# Substitutions in a minibinder against an HTH cro/C1-type protein

The starting design is a helical, 71-residue minibinder that sits against helices, strands and loops of an HTH cro/C1-type domain-containing protein from Micrococcales.

Target: MNEQEQVRLLRERAGLTQRQLAERSGVAQPNIAAYERGSRRPSSKMLERLASAARPRPSVALAAQRSAVEELLRKHHANSARVFGSVARGTDRPGSDLDLLVAFDAAASLFDIAGLGQDLEHLLGVEVDIVSEGGLRPKHARILDEAVPL

Starting binder: MSREEEFRRRFYEAAREILRKYYSPEEVRRMLGDGADIEAGLRLRALGGFVDRELPRELQRRYREILEELR

Here is the predicted structure of the unmutated complex.
């Protein structure tokens, strides 16, 4: 798959027009059109920027998939999960990470930490960062202060 | 060895390498054991419930890589 196909594909899979991708990415619409037409070649950094902007908002993805998220939490021995970061503050954008603070129970393993993140990324189409409550240190107090229930 | 068993073995080894970035060799051995019981070594209870913020990202990266290698 060539680079023109990559830009068109990531935009169309997100359900975006060229104008909407331009608005989300901060890349001028004529440049996006040129990338898709093949008259201009995006760098790998530009492709990452466009792909990030084409990702759904994590808050929207969570709302649409609430029950499936809860199922994955149970699968991975998570007693509870809270959001922090941009989702908790209400400032998440397309391309934002989903930051989760997770309380794992005693049956959980390192497979669950890694597997939960992977399964949620697959389900939601966003990057997911897992932080275990047991791993928090005093320097992470801000996470606890801003964390809110799913 | 089944694919699941191979995946578990490779992930155990990766977890040991990642933990060595944060803990002394003696601490890692206490947490994971010597590899005779991979499941016991990977239990979160055995690890004391700690996780540095970067540790889950490193674990997730290796998890994904091993899945692709065994595909």
């Amino acid at each position: 798959m060539n680079e023109q196909e990559q830009v068109r594909l990531l935009r169309e899979r997100a359900g975006l027009t060229q104008r909407q991708l331009a608005e989300r990415s901060g890349v001028a619409q004529p440049n996006i059109a040129a990338y898709e037409r093949g008259s201009r070649r995006p760098s790998s950094k530009m492709l990452e920027r466009l792909a990030s902007a084409a990702r759904p908002r994590p808050s929207v993805a969570l709302a649409a998939q609430r029950s499936a998220v809860e199922e994955l939490l149970r699968k991975h021995h998570a007693n509870s999960a809270r959001v922090f970061g941009s989702v908790a503050r209400g400032t998440d954008r397309p391309g934002s990470d989903l930051d989760l603070l997770v309380a794992f129970d005693a049956a959980a393993s390192l497979f669950d930490i890694a597997g939960l993140g992977q399964d949620l990324e697959h389900l939601l189409g966003v990057e997911v960062d897992i932080v275990s409550e047991g791993g928090l240190r005093p320097k992470h107090a801000r996470i606890l202060d801003e964390a809110v229930p799913l | 060895m089944s694919r699941e068993e191979e995946f578990r073995r490779r992930f155990y080894e990766a977890a040991r390498e990642i933990l060595r970035k944060y803990y002394s060799p003696e601490e890692v051995r206490r947490m994971l054991g010597d590899g005779a019981d991979i499941e016991a070594g990977l239990r979160l209870r055995a690890l004391g419930g700690f996780v540095d913020r970067e540790l889950p990202r490193e674990l997730q990266r290796r998890y994904r890589e091993i899945l692709e290698e065994l595909r």

All structures and changes in binding described here come from computation, and none has been checked by experiment.

The binder's Phe7, Arg8, Phe11, Leu42, Leu47 and Leu59 gather around the target's Leu110 and Phe111. Its last helix runs past target Ile113, Gln118 and Glu121. Throughout, residues numbered up to 71 are the binder's, and higher numbers are the target's. Each variant is made from, and compared with, the best design so far, called the incumbent.

## 1. Phe11Val + Leu42Val

Both residues pack against Leu110 and Phe111, and Phe11 also reaches Ala114. What do smaller side chains do here?

Result: Predicted binding is weaker, so the starting design stays. Val42 keeps its neighbours and adds Ser109, but Val11 retains only Phe111. Reduced coverage of this hydrophobic patch is a likely cause.

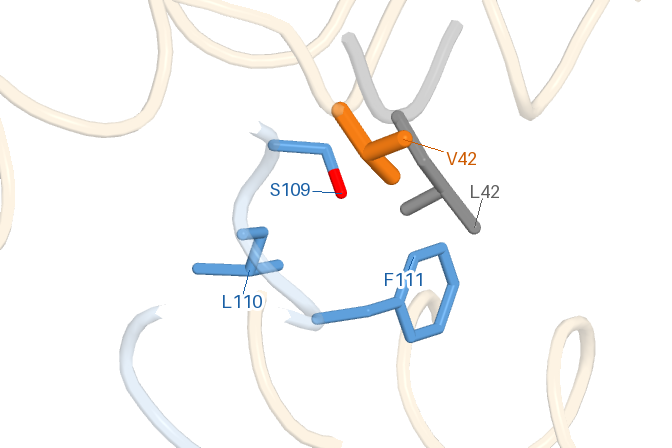
Leu42Val beside Leu110 and Phe111, with the old side chain gray, the new one orange and target residues blue. Only one of the repeated predictions is pictured each time, with dashes for its possible hydrogen bonds; the text goes by what most predictions agree on, which may be fewer bonds.

## 2. Val51Ile

Val51, in a loop, rests on Ser132. Does an extra carbon matter?

Result: Predicted binding is essentially unchanged, and valine stays. Ile51 keeps Ser132 and adds a backbone hydrogen bond with Gly135, without evident benefit.

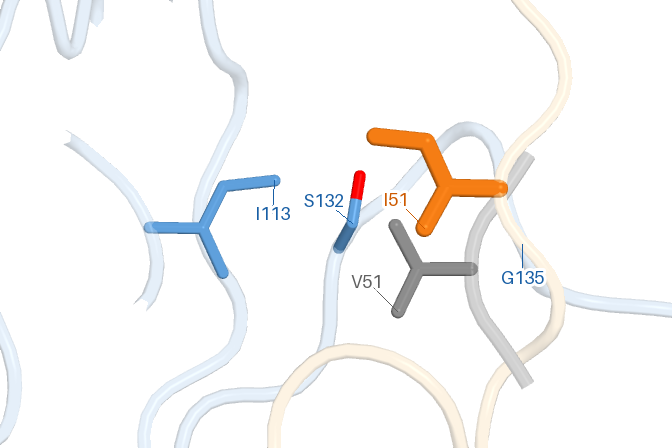
Val51Ile with target Ile113, Ser132 and Gly135.

## 3. Asp52Asn + Gln60Glu

Asp52 forms a salt bridge with Arg137, while Gln60 lies on Gly117 and hydrogen-bonds to Glu121. What follows from relocating the negative charge?

Result: The variant is far less likely to bind, by the model, and is dropped. It cannot be placed reliably on the target. Glu60 may repel Glu121, and neutral Asn52 cannot form a salt bridge.

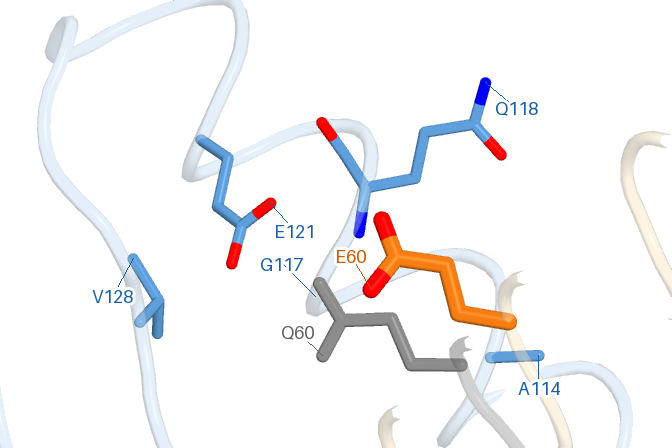
Gln60Glu with target Gly117, Gln118 and Glu121.

## 4. Leu47Pro

Leu47, in the fourth helix, leans on Leu110. How does proline fare?

Result: Predicted binding weakens, and leucine is retained. Pro47 makes no stable target contact. Although contacts form elsewhere, Leu44 loses Phe104 and Leu59 loses Leu110. Proline, which lacks a backbone NH, may distort the helix.

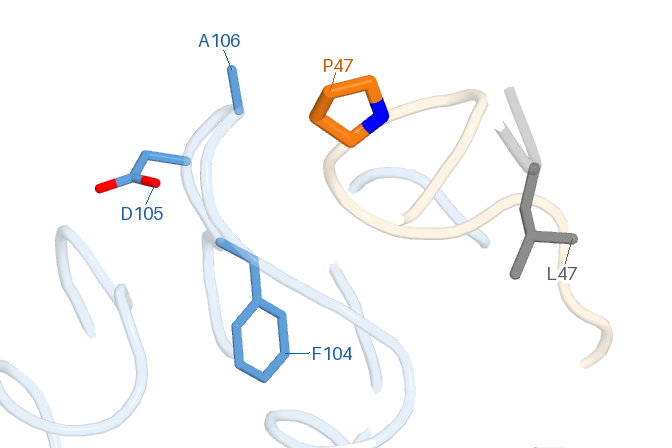
Leu47Pro near target Phe104 and Ala106, with the old binder overlaid on the new pose.

## 5. Arg45Glu + Gln60Arg

Arg45 grazes Ala106, and Gln60 meets Gly117 and Glu121. What happens when the first turns negative and the second positive?

Result: Predicted binding is weaker, and neither substitution is kept. Yet Glu45 packs against Ala106, and Arg60 pairs with Glu121 and hydrogen-bonds to the Val128 backbone. These contacts do not explain the decline.

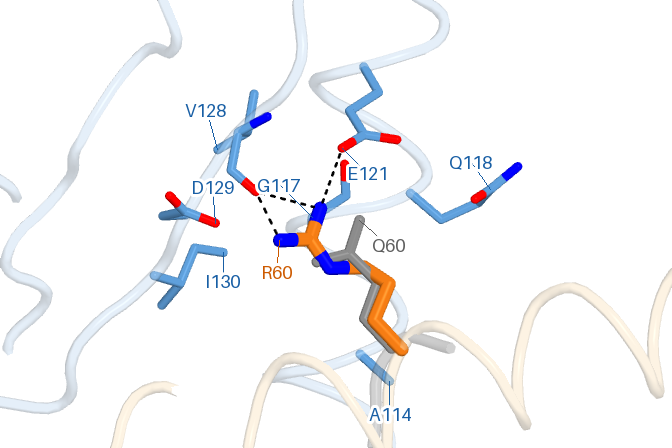
Gln60Arg with target Gly117, Glu121 and Val128.

## 6. Val51Leu + Tyr63Gln

Val51 touches Ser132, while Tyr63 covers Ala114, Gly115 and Gln118 on a target helix. How do leucine and glutamine compare?

Result: Predicted binding is much weaker, leaving the incumbent in place. No trustworthy pose emerges. Glutamine probably cannot replace the ring's broad packing surface, though Leu51 may contribute.

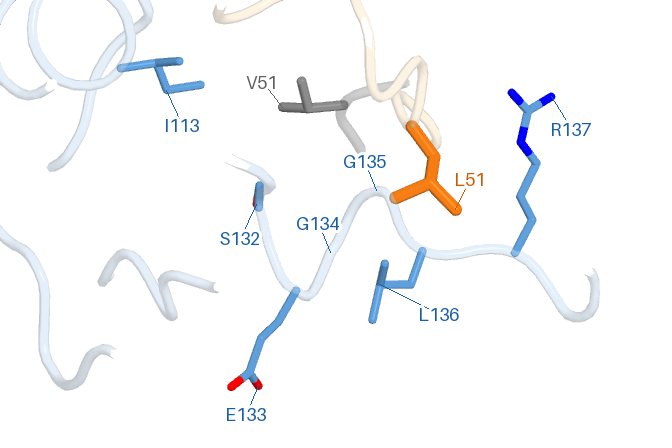
Val51Leu overlaid on the earlier pose, near target Ser132 and Gly135.

## 7. Gln60His + Arg64Trp

Gln60 hydrogen-bonds to Glu121, and Arg64 forms a salt bridge with it while contacting Gln118. Do rings suit these positions?

Result: By the model, binding is far less likely, and the pair is discarded. The binder shifts, His60 bonds to Gln118, and Trp64 finds no lasting partner. Losing both links to Glu121 plausibly accounts for this.

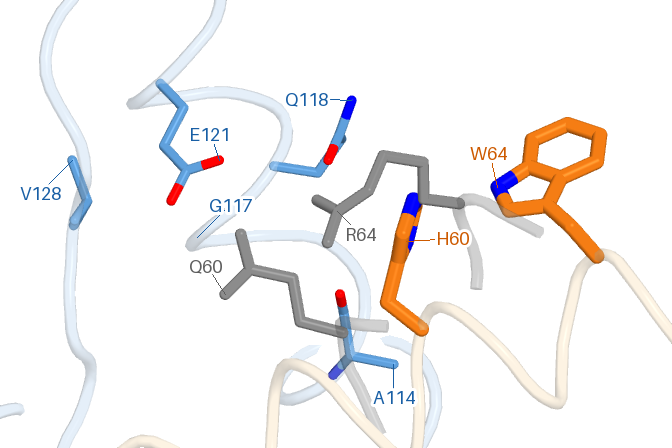
Gln60His + Arg64Trp with target Gln118 and Glu121.

## 8. Gly49Lys + Gln60Lys

Gly49 shares a backbone hydrogen bond with Gly135, and Gln60 faces Gly117 and Glu121. What do two lysines bring?

Result: Predicted binding is stronger, and this variant becomes the incumbent. The Lys49 backbone bonds to Arg137. Lys60 forms salt bridges with Glu121 and Glu127 and a hydrogen bond to the Val128 backbone. Charge pairing may help, but neither lysine is tested alone, and Arg60 made similar contacts in a variant that fared worse.

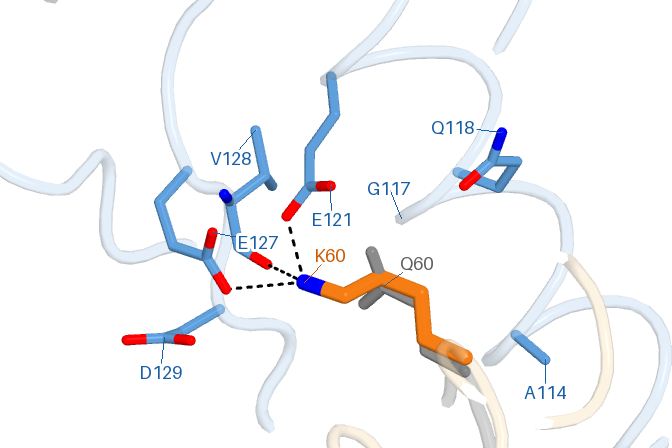
Gln60Lys with target Glu121, Glu127 and Val128.

## 9. Ala15Pro + Val51Lys

Ala15, in the first helix, just reaches Leu110. Val51 now brushes Leu110, Ile113 and Gly135. How much do these lightly engaged positions matter?

Result: Predicted binding weakens sharply, so both stay as they were. With no dependable pose, the cause is uncertain: proline may disrupt the helix, or lysine may bring charge too near hydrophobic residues.

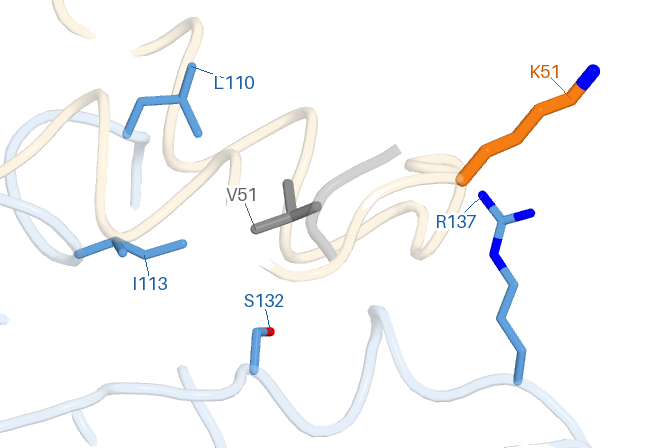
Val51Lys overlaid on the earlier pose, near target Leu110, Ile113 and Arg137.

## 10. Phe50Tyr

Phe50, in the fourth helix, makes glancing contact with Arg137. What does a hydroxyl group change?

Result: The variant is about as likely to bind, by the model, and is not adopted. Tyr50 has no persistent target contact, which suggests that its hydroxyl finds no partner there.

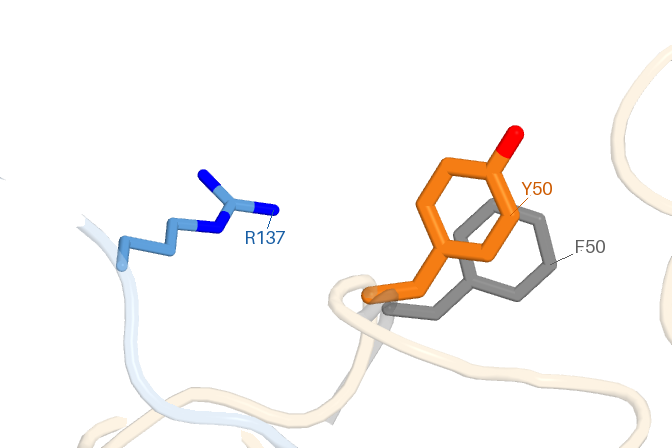
Phe50Tyr with target Arg137.

## 11. Ala15Val + Pro56Thr

Ala15 skims Leu110, while Pro56, in the last helix, sits against Ile113. What is the effect of two branched side chains?

Result: Predicted binding strengthens, and both substitutions carry forward. Val15 and Val51 now pack against Leu110, and Thr56 meets Ile113 and Ile130, although Lys60 leaves Gln118. Fuller hydrophobic packing or removal of a helical proline could explain the gain.

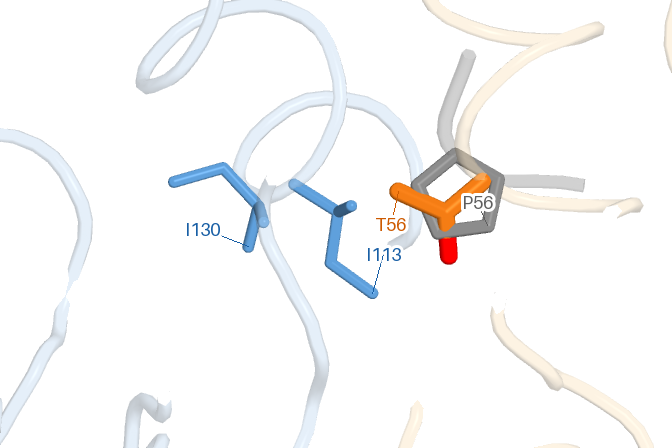
Pro56Thr with target Ile113 and Ile130.

## 12. Gly48Glu

Gly48, in the fourth helix, scarcely contacts Gly134 and Gly135. What happens when it acquires a side chain?

Result: This variant is more likely to bind, by the model, and takes over as incumbent. Glu48 packs against Gly134 and Lys60 regains Gln118, while Leu44 and Val51 lose some packing. Glu48 forms no salt bridge with the target, so the benefit may come from added contact surface or a steadier helix.

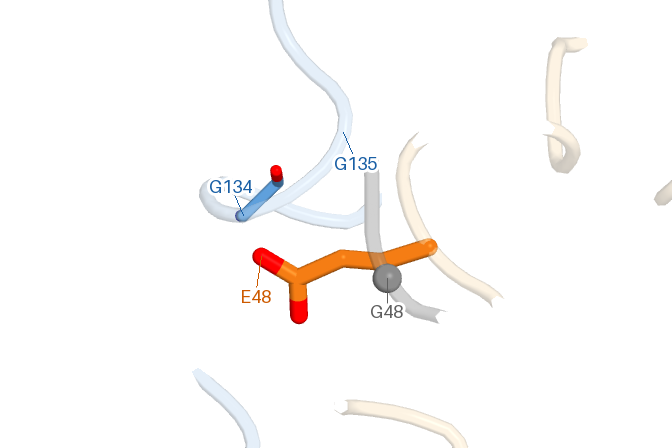
Gly48Glu with target Gly134 and Gly135.

## 13. Arg8Lys + Arg57Tyr

Arg8 lies against Phe111, and Arg57 forms a salt bridge with Asp129. Are these arginines replaceable?

Result: Predicted binding holds about level, and the incumbent remains. Lys8 preserves the Phe111 contact, whereas Tyr57 does not steadily engage the target. The Arg57 salt bridge appears dispensable in this setting.

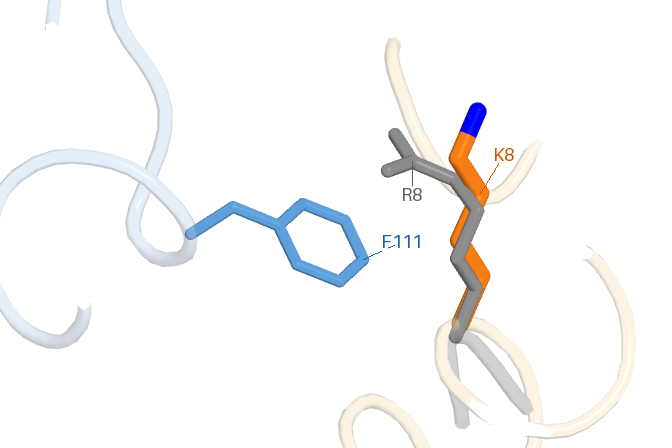
Arg8Lys with target Phe111.

## 14. Leu59Arg

Leu59 reaches from the last helix to Leu110. How does a longer, charged residue behave there?

Result: Predicted binding is far weaker, and leucine stays. No reliable placement is found. Arginine would probably bury an unpaired charge against the hydrophobic patch, giving up favorable interactions with water.

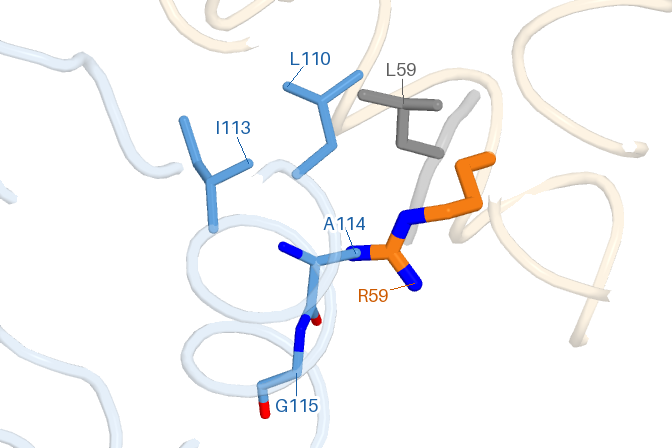
Leu59Arg overlaid on the earlier pose, near target Leu110, Ile113 and Ala114.

## 15. Arg45Met + Thr56Gly

Arg45 now rests on Ala106, and Thr56 on Ile113. What follows from removing one charge and one side chain?

Result: The model makes binding less likely, and the variant is set aside. The binder shifts, Met45 meets Leu110, and Gly56 has no stable contact. Leu44 loses Phe104 and its backbone bond with Ala108. Glycine may loosen the helix, or methionine may draw the binder out of position.

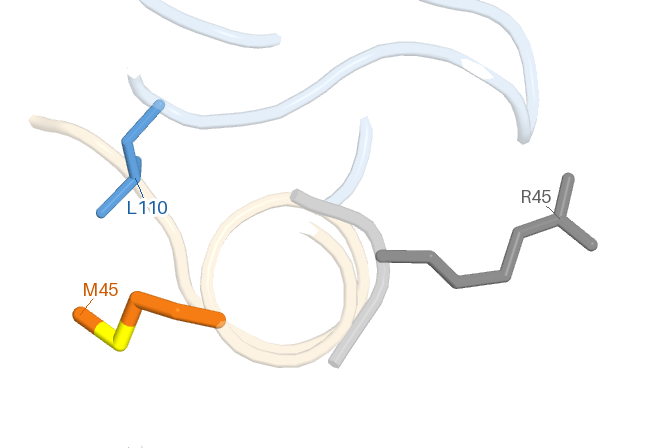
Arg45Met near target Leu110, with the old binder overlaid on the new pose.

## 16. Leu47Ile + Arg64Leu

Leu47 contacts Leu110, while Arg64 lies along Gln118 and pairs with Glu121. How do these nonpolar replacements perform?

Result: Predicted binding is weaker, so neither is kept. Ile47 still touches Leu110 and Leu64 still touches Gln118. The missing salt bridge is the likelier cause, though isoleucine's different shape may also matter.

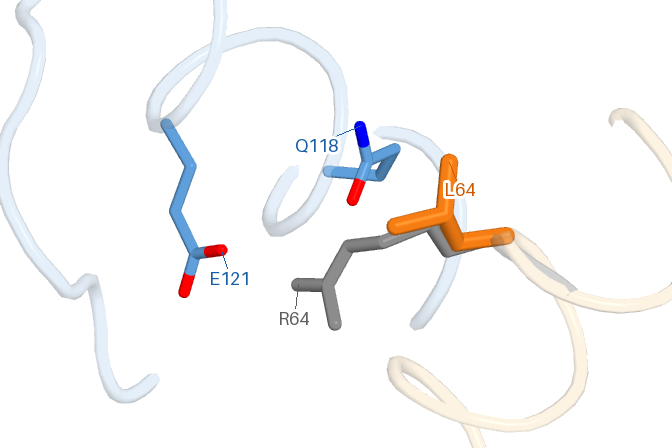
Arg64Leu with target Gln118 and Glu121.

## What this target wants

The best design is variant 12, carrying Gly48Glu together with Ala15Val + Gly49Lys + Pro56Thr + Gln60Lys. Its predicted binding is far stronger than the starting design's, and its interface is modelled with confidence.

Final binder: MSREEEFRRRFYEAVREILRKYYSPEEVRRMLGDGADIEAGLRLRALEKFVDRELTRELKRRYREILEELR

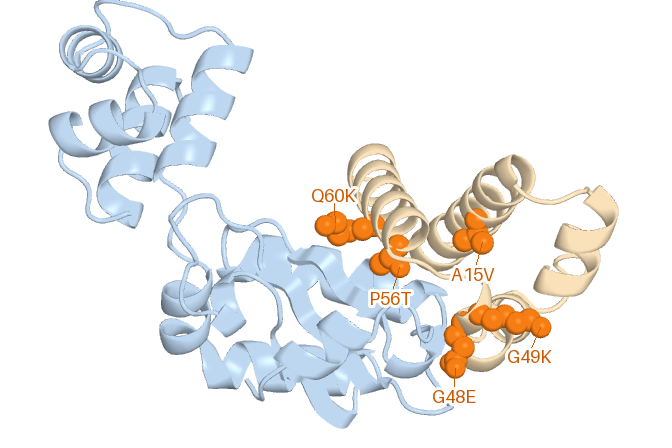
The final complex, with the target pale blue, the binder pale orange and substituted side chains as orange spheres.

The predictions favor hydrophobic cover over target Leu110 and Phe111, supplied by binder Phe7, Phe11, Val15, Ile38, Leu42, Leu47 and Leu59. Beside it, Leu44 anchors to the target's Ala108 backbone, Thr56 meets Ile113, and Tyr63 lays an aromatic side chain along the target helix.

Near target Glu121, they favor positive charge in the form of Lys60 and Arg64, although this evidence comes from paired substitutions. Opposite Gly134, they prefer glutamate to glycine at position 48, the only gain traced to a single substitution.

They disfavor arginine at 59 and proline at 47, each tested alone. Paired variants also suggest avoiding smaller residues at 11 and 63, proline at 15, lysine at 51, glycine at 56 and negative charge at 60.